# Reshaping a minibinder for a B3 domain

The target, a TF-B3 domain-containing protein from Corchorus capsularis, poses a mixed chemical problem. Its site sets two aromatic side chains on a loop among lysines, arginines and small polar residues, so a binder has to cover nonpolar rings while accommodating charged groups that are costly to take out of water. All structures and outcomes here are computed, with binding judged from models of the complex rather than measured.

Target sequence: MNSLFRKQLSKTDVEKRLAIPTSSLQAFNLNGACSVGFEAEDMLSGRIWQFHCTTRTKGFYSKPVISKGWVQFVKFKQLRVGDRVAFYKLNQHEHEAQLVPYKIEVERKIELLGKLVWAKV

Starting binder: NMSANAAMTLLMLIIYRQDEELQREAFKEAQRAQGVEDSDEELEDDAEDFAEDLEEIIEELNQ

The predicted pose of the binder on its target:
Amino acid sequence: MNSLFRKQLSKTDVEKRLAIPTSSLQAFNLNGACSVGFEAEDMLSGRIWQFHCTTRTKGFYSKPVISKGWVQFVKFKQLRVGDRVAFYKLNQHEHEAQLVPYKIEVERKIELLGKLVWAKV
Amino acid sequence: NMSANAAMTLLMLIIYRQDEELQREAFKEAQRAQGVEDSDEELEDDAEDFAEDLEEIIEELNQ
Repeated sequence: MNSLFRKQLSKTDVEKRLAIPTSSLQAFNLNGACSVGFEAEDMLSGRIWQFHCTTRTKGFYSKPVISKGWVQFVKFKQLRVGDRVAFYKLNQHEHEAQLVPYKIEVERKIELLGKLVWAKV
Repeated sequence: NMSANAAMTLLMLIIYRQDEELQREAFKEAQRAQGVEDSDEELEDDAEDFAEDLEEIIEELNQ
């Protein structure tokens, strides 16, 4: 299972769409298209979510985002600014054994016994 | 012979090496001029991601 990216959510990530690093774009296999749909399993619940990865067609800088499906996921999980999201992709052997090739994990920083730790949410 | 987008990226790199806050504002204005209608907050997030890409380019040039 390969880590695609991990980031803490900005205000815009919570409210509108998830901006993803340009270096992660290859893992989503757009193959020249402006948008590709994909499914990701929530690693905590096992629930399958439908997302779209999209690139902008205007502007000099084409930034990939996850747009469709994202705000619904944010609302369902009650995500906040500062929460940490991670996406993973199964390799070819793992994918053949699994229904979906992508996994999503979300974490929140909490205080436990005087220490700050990342808790799965 | 350089595309307009490549020329803009090179300009942003030059600005970034001199003044990161100026590059951030120049990025947002250049995107707006090309018809991007995102909110200022969305453009600010994109500007930060673009700056990370510029740092990767700078790192590659130093190798």

The 63-residue binder has three helices. In the starting model, all three gather around target F60, while acidic residues in helix 3 and the preceding loop face the target's positive charges. Each mutant is made from the current lead and compared with it, beginning with this design.

## 1. Q31S and D38N

Q: What happens when the binder takes Q31S in helix 2 and D38N in the loop?

A: The mutant ranks lower and is set aside. In the lead, Q31 hydrogen-bonds to the backbone of target F60 and Y61, and D38 forms a salt bridge with target R56. Serine has less reach and asparagine has no charge, but the mutant cannot be placed reliably, and neither substitution can be singled out.

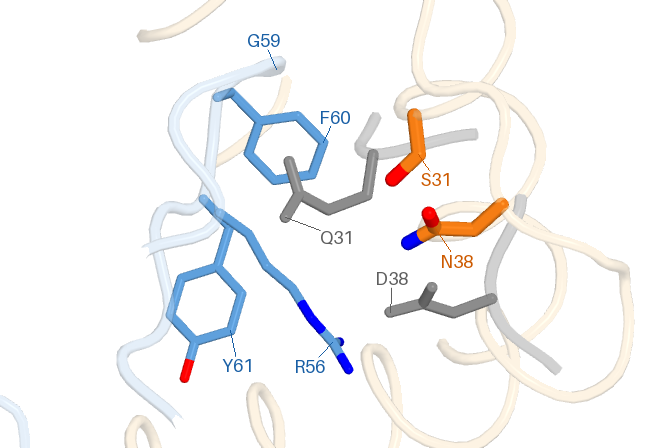
Q31S and D38N near target R56, G59, F60 and Y61, with old side chains gray, new ones orange and target residues blue. Throughout, dashed lines are the polar contacts of just the one model drawn; the text follows the consensus of the predictions, so the two can differ.

## 2. Q23F, Q34E and D38E

Q: How does the binder fare with Q23F and Q34E in helix 2, plus D38E in the loop?

A: It is predicted to bind far more tightly and becomes the current lead. Binder position 23 makes no lasting contact before or after. E34 retains glutamine's contacts with target G59 and F60, including a backbone hydrogen bond, and E38 still pairs with target R56. Binder D46 gains a salt bridge to target K63, and binder D49 now touches target A19 and Y61. Added negative charge and a longer acid may suit this basic surface, though the credit is shared.

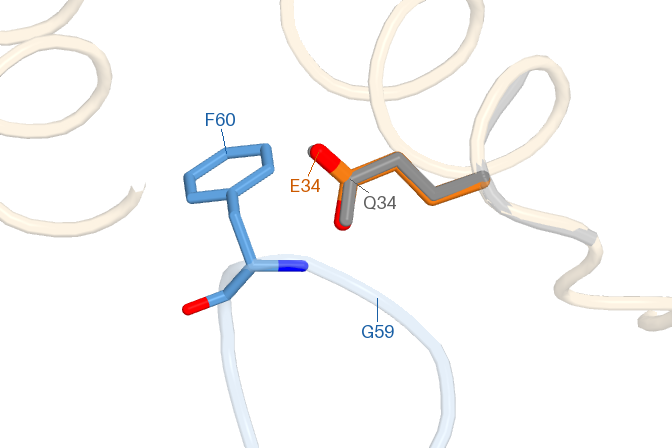
Q34E beside target G59 and F60, with the old binder overlaid on the new pose.

## 3. N5D, D49L and F50V

Q: What follows from N5D in helix 1 with D49L and F50V in helix 3?

A: The combination is computed to be highly unfavorable. In the lead, N5 touches target F60, F50 lies against target F60 and Y61, and D49 pairs with target R17 and K63. The mutant has no dependable binding geometry, perhaps because it surrenders a charge and an aromatic ring at once.

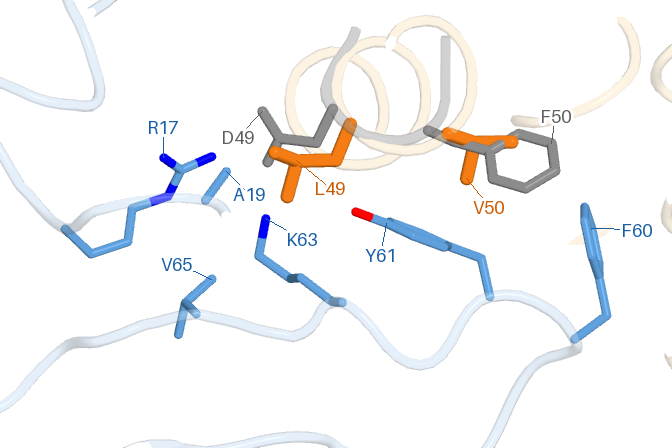
D49L and F50V overlaid on the earlier pose, near target R17, A19, F60, Y61, K63 and V65.

## 4. N5P

Q: What does N5P do near the start of helix 1?

A: It is predicted to be neutral, so the lead stands. Proline gives up asparagine's contact with target F60, suggesting that this contact matters little. A helix also tolerates proline best in its first turn.

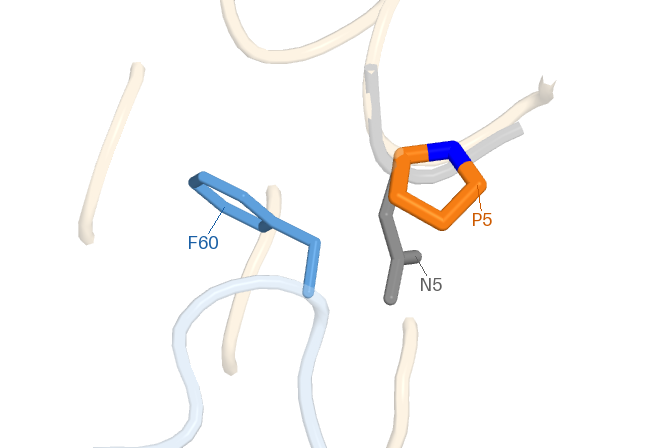
N5P beside target F60.

## 5. A30F

Q: What is the effect of A30F in helix 2?

A: This mutant underperforms in silico. Both residues touch target F60, but with the larger one, binder Q31 and E34 lose backbone hydrogen bonds to target Y61 and F60, respectively. The ring probably crowds the loop, and new salt bridges from binder E41 and E42 do not compensate.

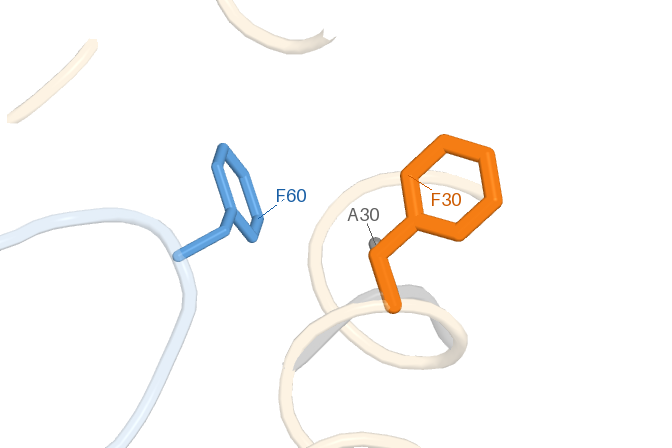
A30F beside target F60, with the old binder overlaid on the new pose.

## 6. N5M, A30L and E34D

Q: How do N5M in helix 1 and A30L and E34D in helix 2 work together?

A: Predicted binding is much weaker. M5 only grazes target F60, while L30 and D34 preserve their predecessors' contacts. Farther away, binder D49 loses target Y61 and K63. Bulk at binder position 30 may again disturb the fit, but the other substitutions could contribute.

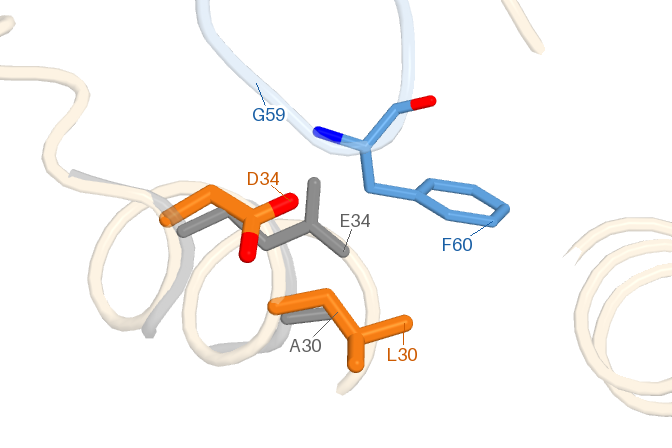
E34D and A30L near target G59 and F60, with the old binder overlaid on the new pose.

## 7. Q31T

Q: What comes of Q31T in helix 2?

A: The mutant ranks higher and takes over as the current lead. Threonine abandons glutamine's hydrogen bonds to the target F60 and Y61 backbone and merely brushes target R56 and F60. Target K63 exchanges binder D49 for E38 as a partner, and binder D46 reaches target Y61. A compact polar residue may let its neighbors settle more comfortably.

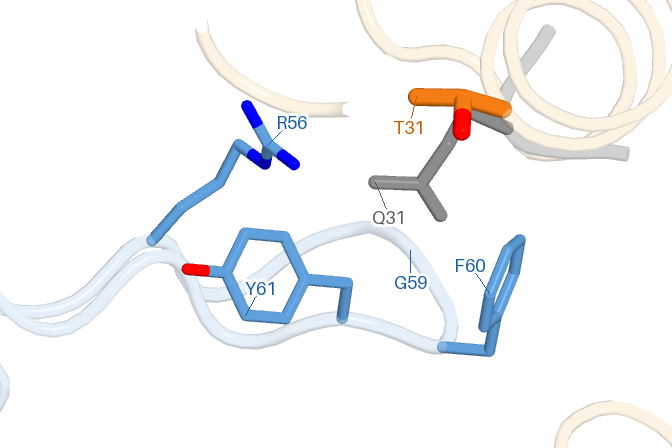
Q31T near target R56, G59, F60 and Y61.

## 8. E34I, D49S and D53S

Q: What results from E34I in helix 2 with D49S and D53S in helix 3?

A: The set is predicted to be strongly deleterious. I34 touches target F60 but cannot make glutamate's hydrogen bond. S49 loses the salt bridge to target R17, and S53 keeps only part of aspartate's hydrogen bonding to target T22. The binder also shifts position. Removing three acids plausibly loosens its hold, though their separate costs are unknown.

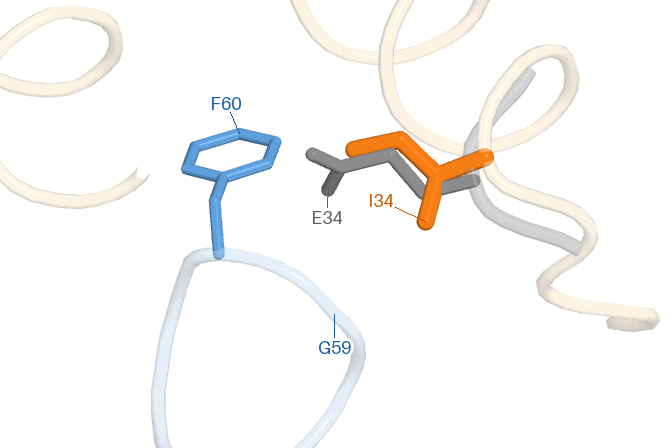
E34I near target G59 and F60, with the old binder overlaid on the new pose.

## 9. A7R and T9W

Q: How does helix 1 respond to A7R and T9W?

A: The pair outperforms the lead in silico, and both substitutions carry forward. Neither original residue holds a lasting target contact, nor does binder R7. W9, however, rests against target T22 and hydrogen-bonds to the target F60 backbone. Its indole offers both a broad surface and an NH donor, making it the likelier contributor, although it is not tested alone.

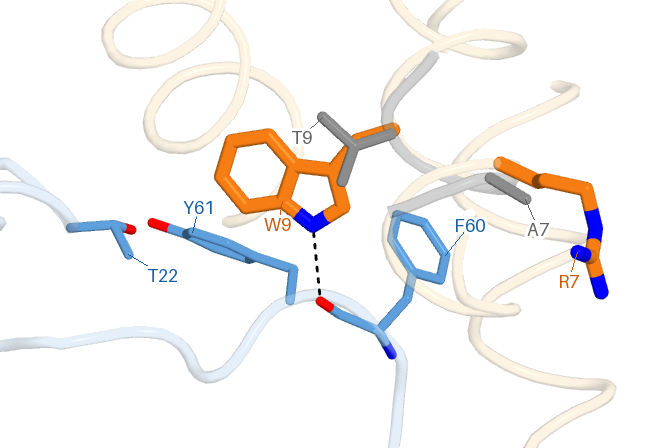
T9W and A7R, with target T22, F60 and Y61.

## 10. T31V

Q: What does T31V change in helix 2?

A: The substitution is computed to be unfavorable. Valine sits more fully against target F60 than threonine does, but binder V36 loses target K58 and binder D49 loses target Y61. Since valine and threonine are nearly the same shape, the hydroxyl's polarity appears useful here.

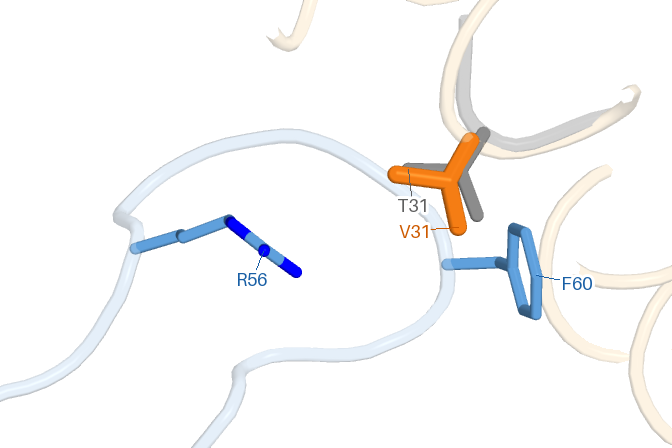
T31V near target R56 and F60.

## 11. E34Q

Q: What happens when E34Q restores the original residue in helix 2?

A: The ranking is essentially unchanged, and E34 stays. Either side chain contacts target G59 and F60 and hydrogen-bonds to the latter's backbone. Charge seems dispensable here, which hints that the gain in mutant 2 owes more to its other substitutions.

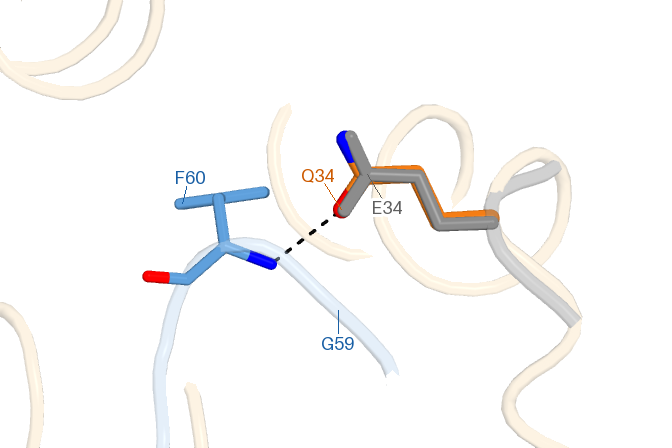
E34Q beside target G59 and F60.

## 12. E52Q

Q: What is the outcome of E52Q in helix 3?

A: It is predicted to be beneficial, giving a new lead. Glutamate's salt bridge to target K7 disappears, glutamine finds no regular partner, and binder D49 loses contact with target Y61. These contacts do not explain the gain. Reduced repulsion along a very acidic helix is one possibility.

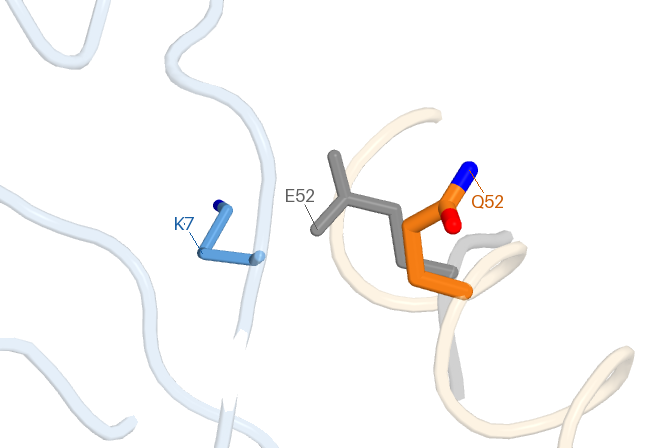
E52Q near target K7.

## 13. D49F

Q: How does the binder fare with D49F in helix 3?

A: It ranks far lower. Phenylalanine spreads over target K7, A19, I20 and P21 but forfeits aspartate's salt bridge to target R17. Binder W9 also loses target T22. This single substitution suggests that nonpolar surface cannot replace the acid, consistent with mutants 3 and 8.

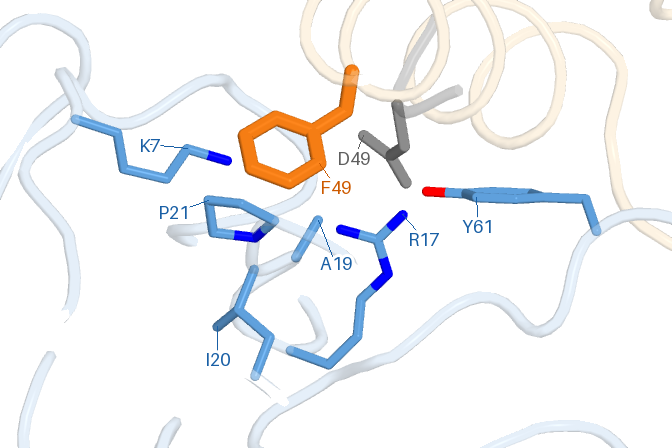
D49F among target K7, R17, A19, I20, P21 and Y61.

## 14. V36A

Q: What does V36A do in the binder's loop?

A: The mutant is predicted to bind much more weakly. Valine nestles against target R56 and K58, whose long side chains have nonpolar stems, whereas alanine reaches neither. Binder E38 loses target K63, and binder W9 loses target T22. Valine may therefore steady the interface beyond its own contacts.

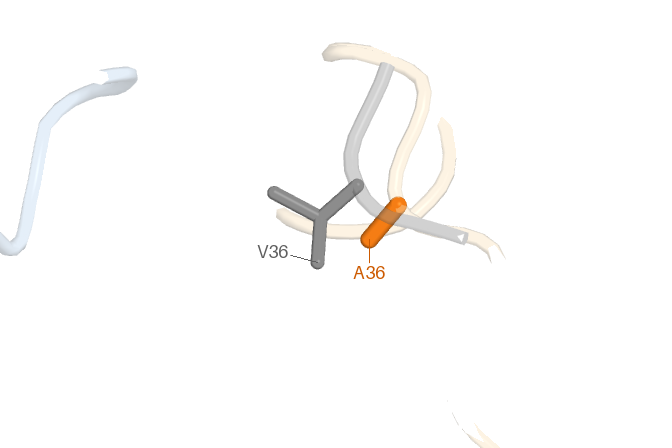
V36A with the old binder overlaid on the new pose and no target residue near enough to be drawn.

## 15. T31I and E56L

Q: What follows from T31I in helix 2 and E56L in helix 3?

A: Together they underperform in silico. I31 makes fuller contact with target F60, as valine does. Binder L56 touches target P21 in place of glutamate's hydrogen bond to target S23. Both substitutions trade polarity for nonpolar contact, and either could be responsible.

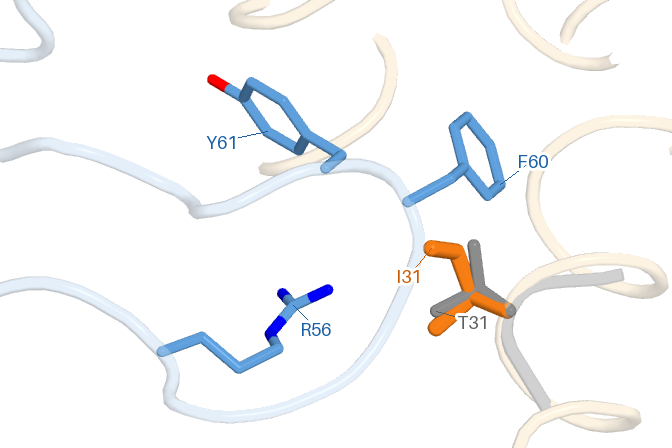
T31I near target R56, F60 and Y61.

## 16. T31I and D49L

Q: What if T31I in helix 2 is paired with D49L in helix 3?

A: This pairing is computed to be very unfavorable. I31 contacts target F60 and Y61, while L49 meets target A19 and I20 but cannot pair with target R17. Binder D46 picks up that arginine without rescuing the design. The result fits a preference for aspartate at binder position 49, though isoleucine may share the cost.

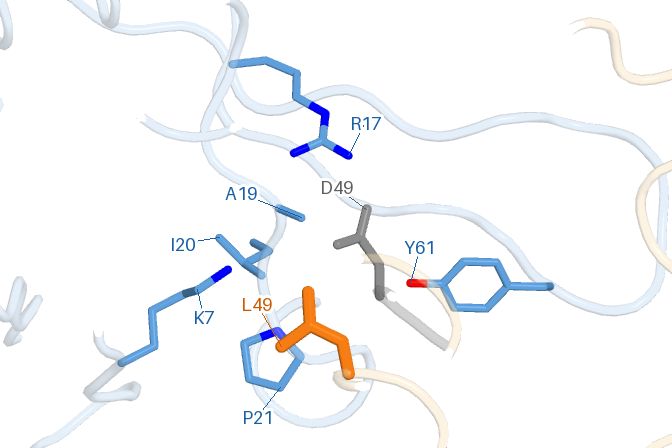
D49L among target K7, R17, A19, I20, P21 and Y61.

## 17. E34D, E38D and F50Y

Q: What comes of E34D in helix 2, E38D in the loop and F50Y in helix 3?

A: The mutant ranks below the lead. D34 keeps its backbone hydrogen bond but no longer packs against target F60. D38 still pairs with target R56 and K63, and Y50 still touches target F60 and Y61. Shorter acids or the added hydroxyl may fit less well, but such similar contacts leave the cause unclear.

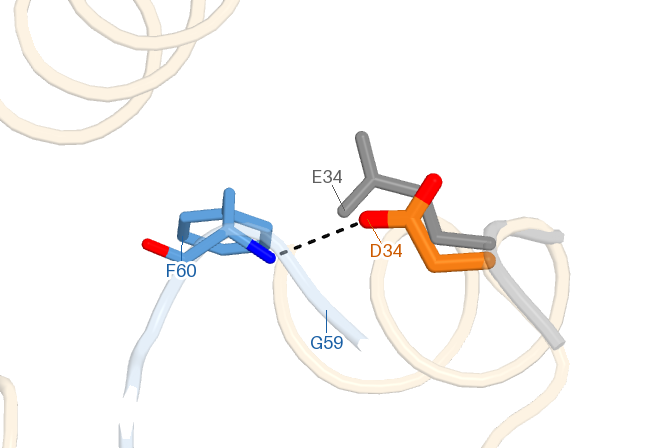
E34D beside target G59 and F60.

## 18. D53Y

Q: What is the effect of D53Y in helix 3?

A: It is predicted to be severely deleterious. Aspartate hydrogen-bonds to both the side chain and backbone of target T22. Tyrosine instead bonds to the target I20 backbone and lies against target P21 and Y61. Binder W9 loses target T22 and binder E56 loses target S23, suggesting that the ring disrupts this whole polar patch.

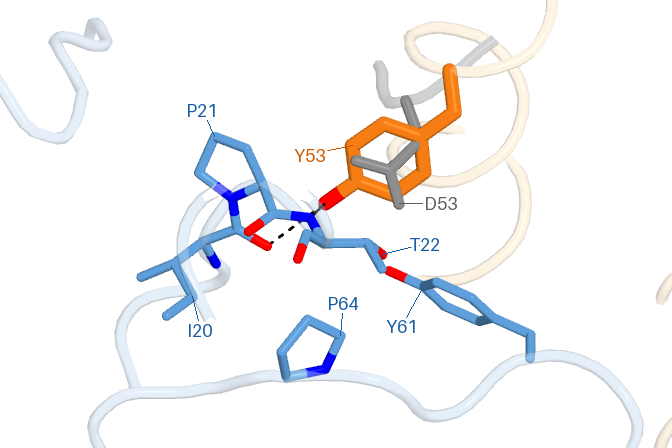
D53Y among target I20, P21, T22, Y61 and P64.

## The resulting design

Mutant 12 is the overall best, carrying A7R, T9W, Q23F, Q31T, Q34E, D38E and E52Q. It ranks far above the starting design, and its interface is predicted with confidence.

Final binder: NMSANARMWLLMLIIYRQDEELFREAFKEATRAEGVEESDEELEDDAEDFAQDLEEIIEELNQ

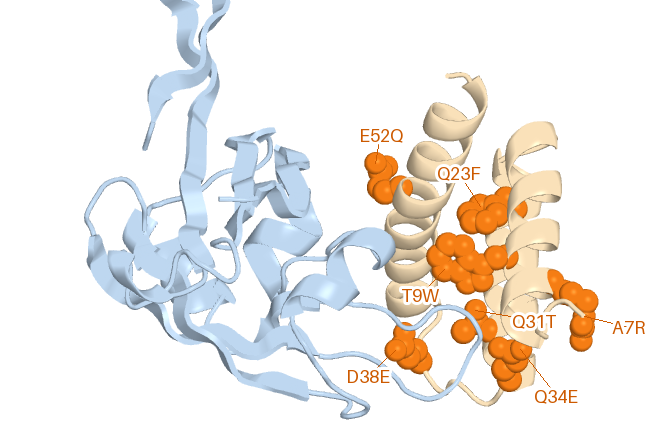
The whole final complex, with the target pale blue, the binder pale orange and side chains that differ from the start as orange spheres.

## What the target wants from a binder

The predictions favor a nonpolar cradle for target F60, built from binder M8, M12, F27, A30 and F50, with the two phenylalanines also covering target Y61. Binder W9 and either glutamate or glutamine at position 34 add hydrogen bonds to that loop's backbone. Position 30 does best small, position 31 with threonine, and position 36 with enough nonpolar bulk to meet target R56 and K58.

Around this core, the models favor well-placed acids. Binder E38 and D46 pair with target R56 and K63, D45 with target K16, and D49 with target R17. Binder D53 and E56 hydrogen-bond to target T22 and S23. Of these acids, D49 and D53 have the most direct support from single substitutions.

The predictions argue against bulk at binder position 30, nonpolar replacements at 31, 49 and 53, and trimming V36. Nor do they reward every salt bridge: neutral glutamine is preferred at binder position 52, and bridges gained by binder E41 and E42 repeatedly fail to offset losses elsewhere.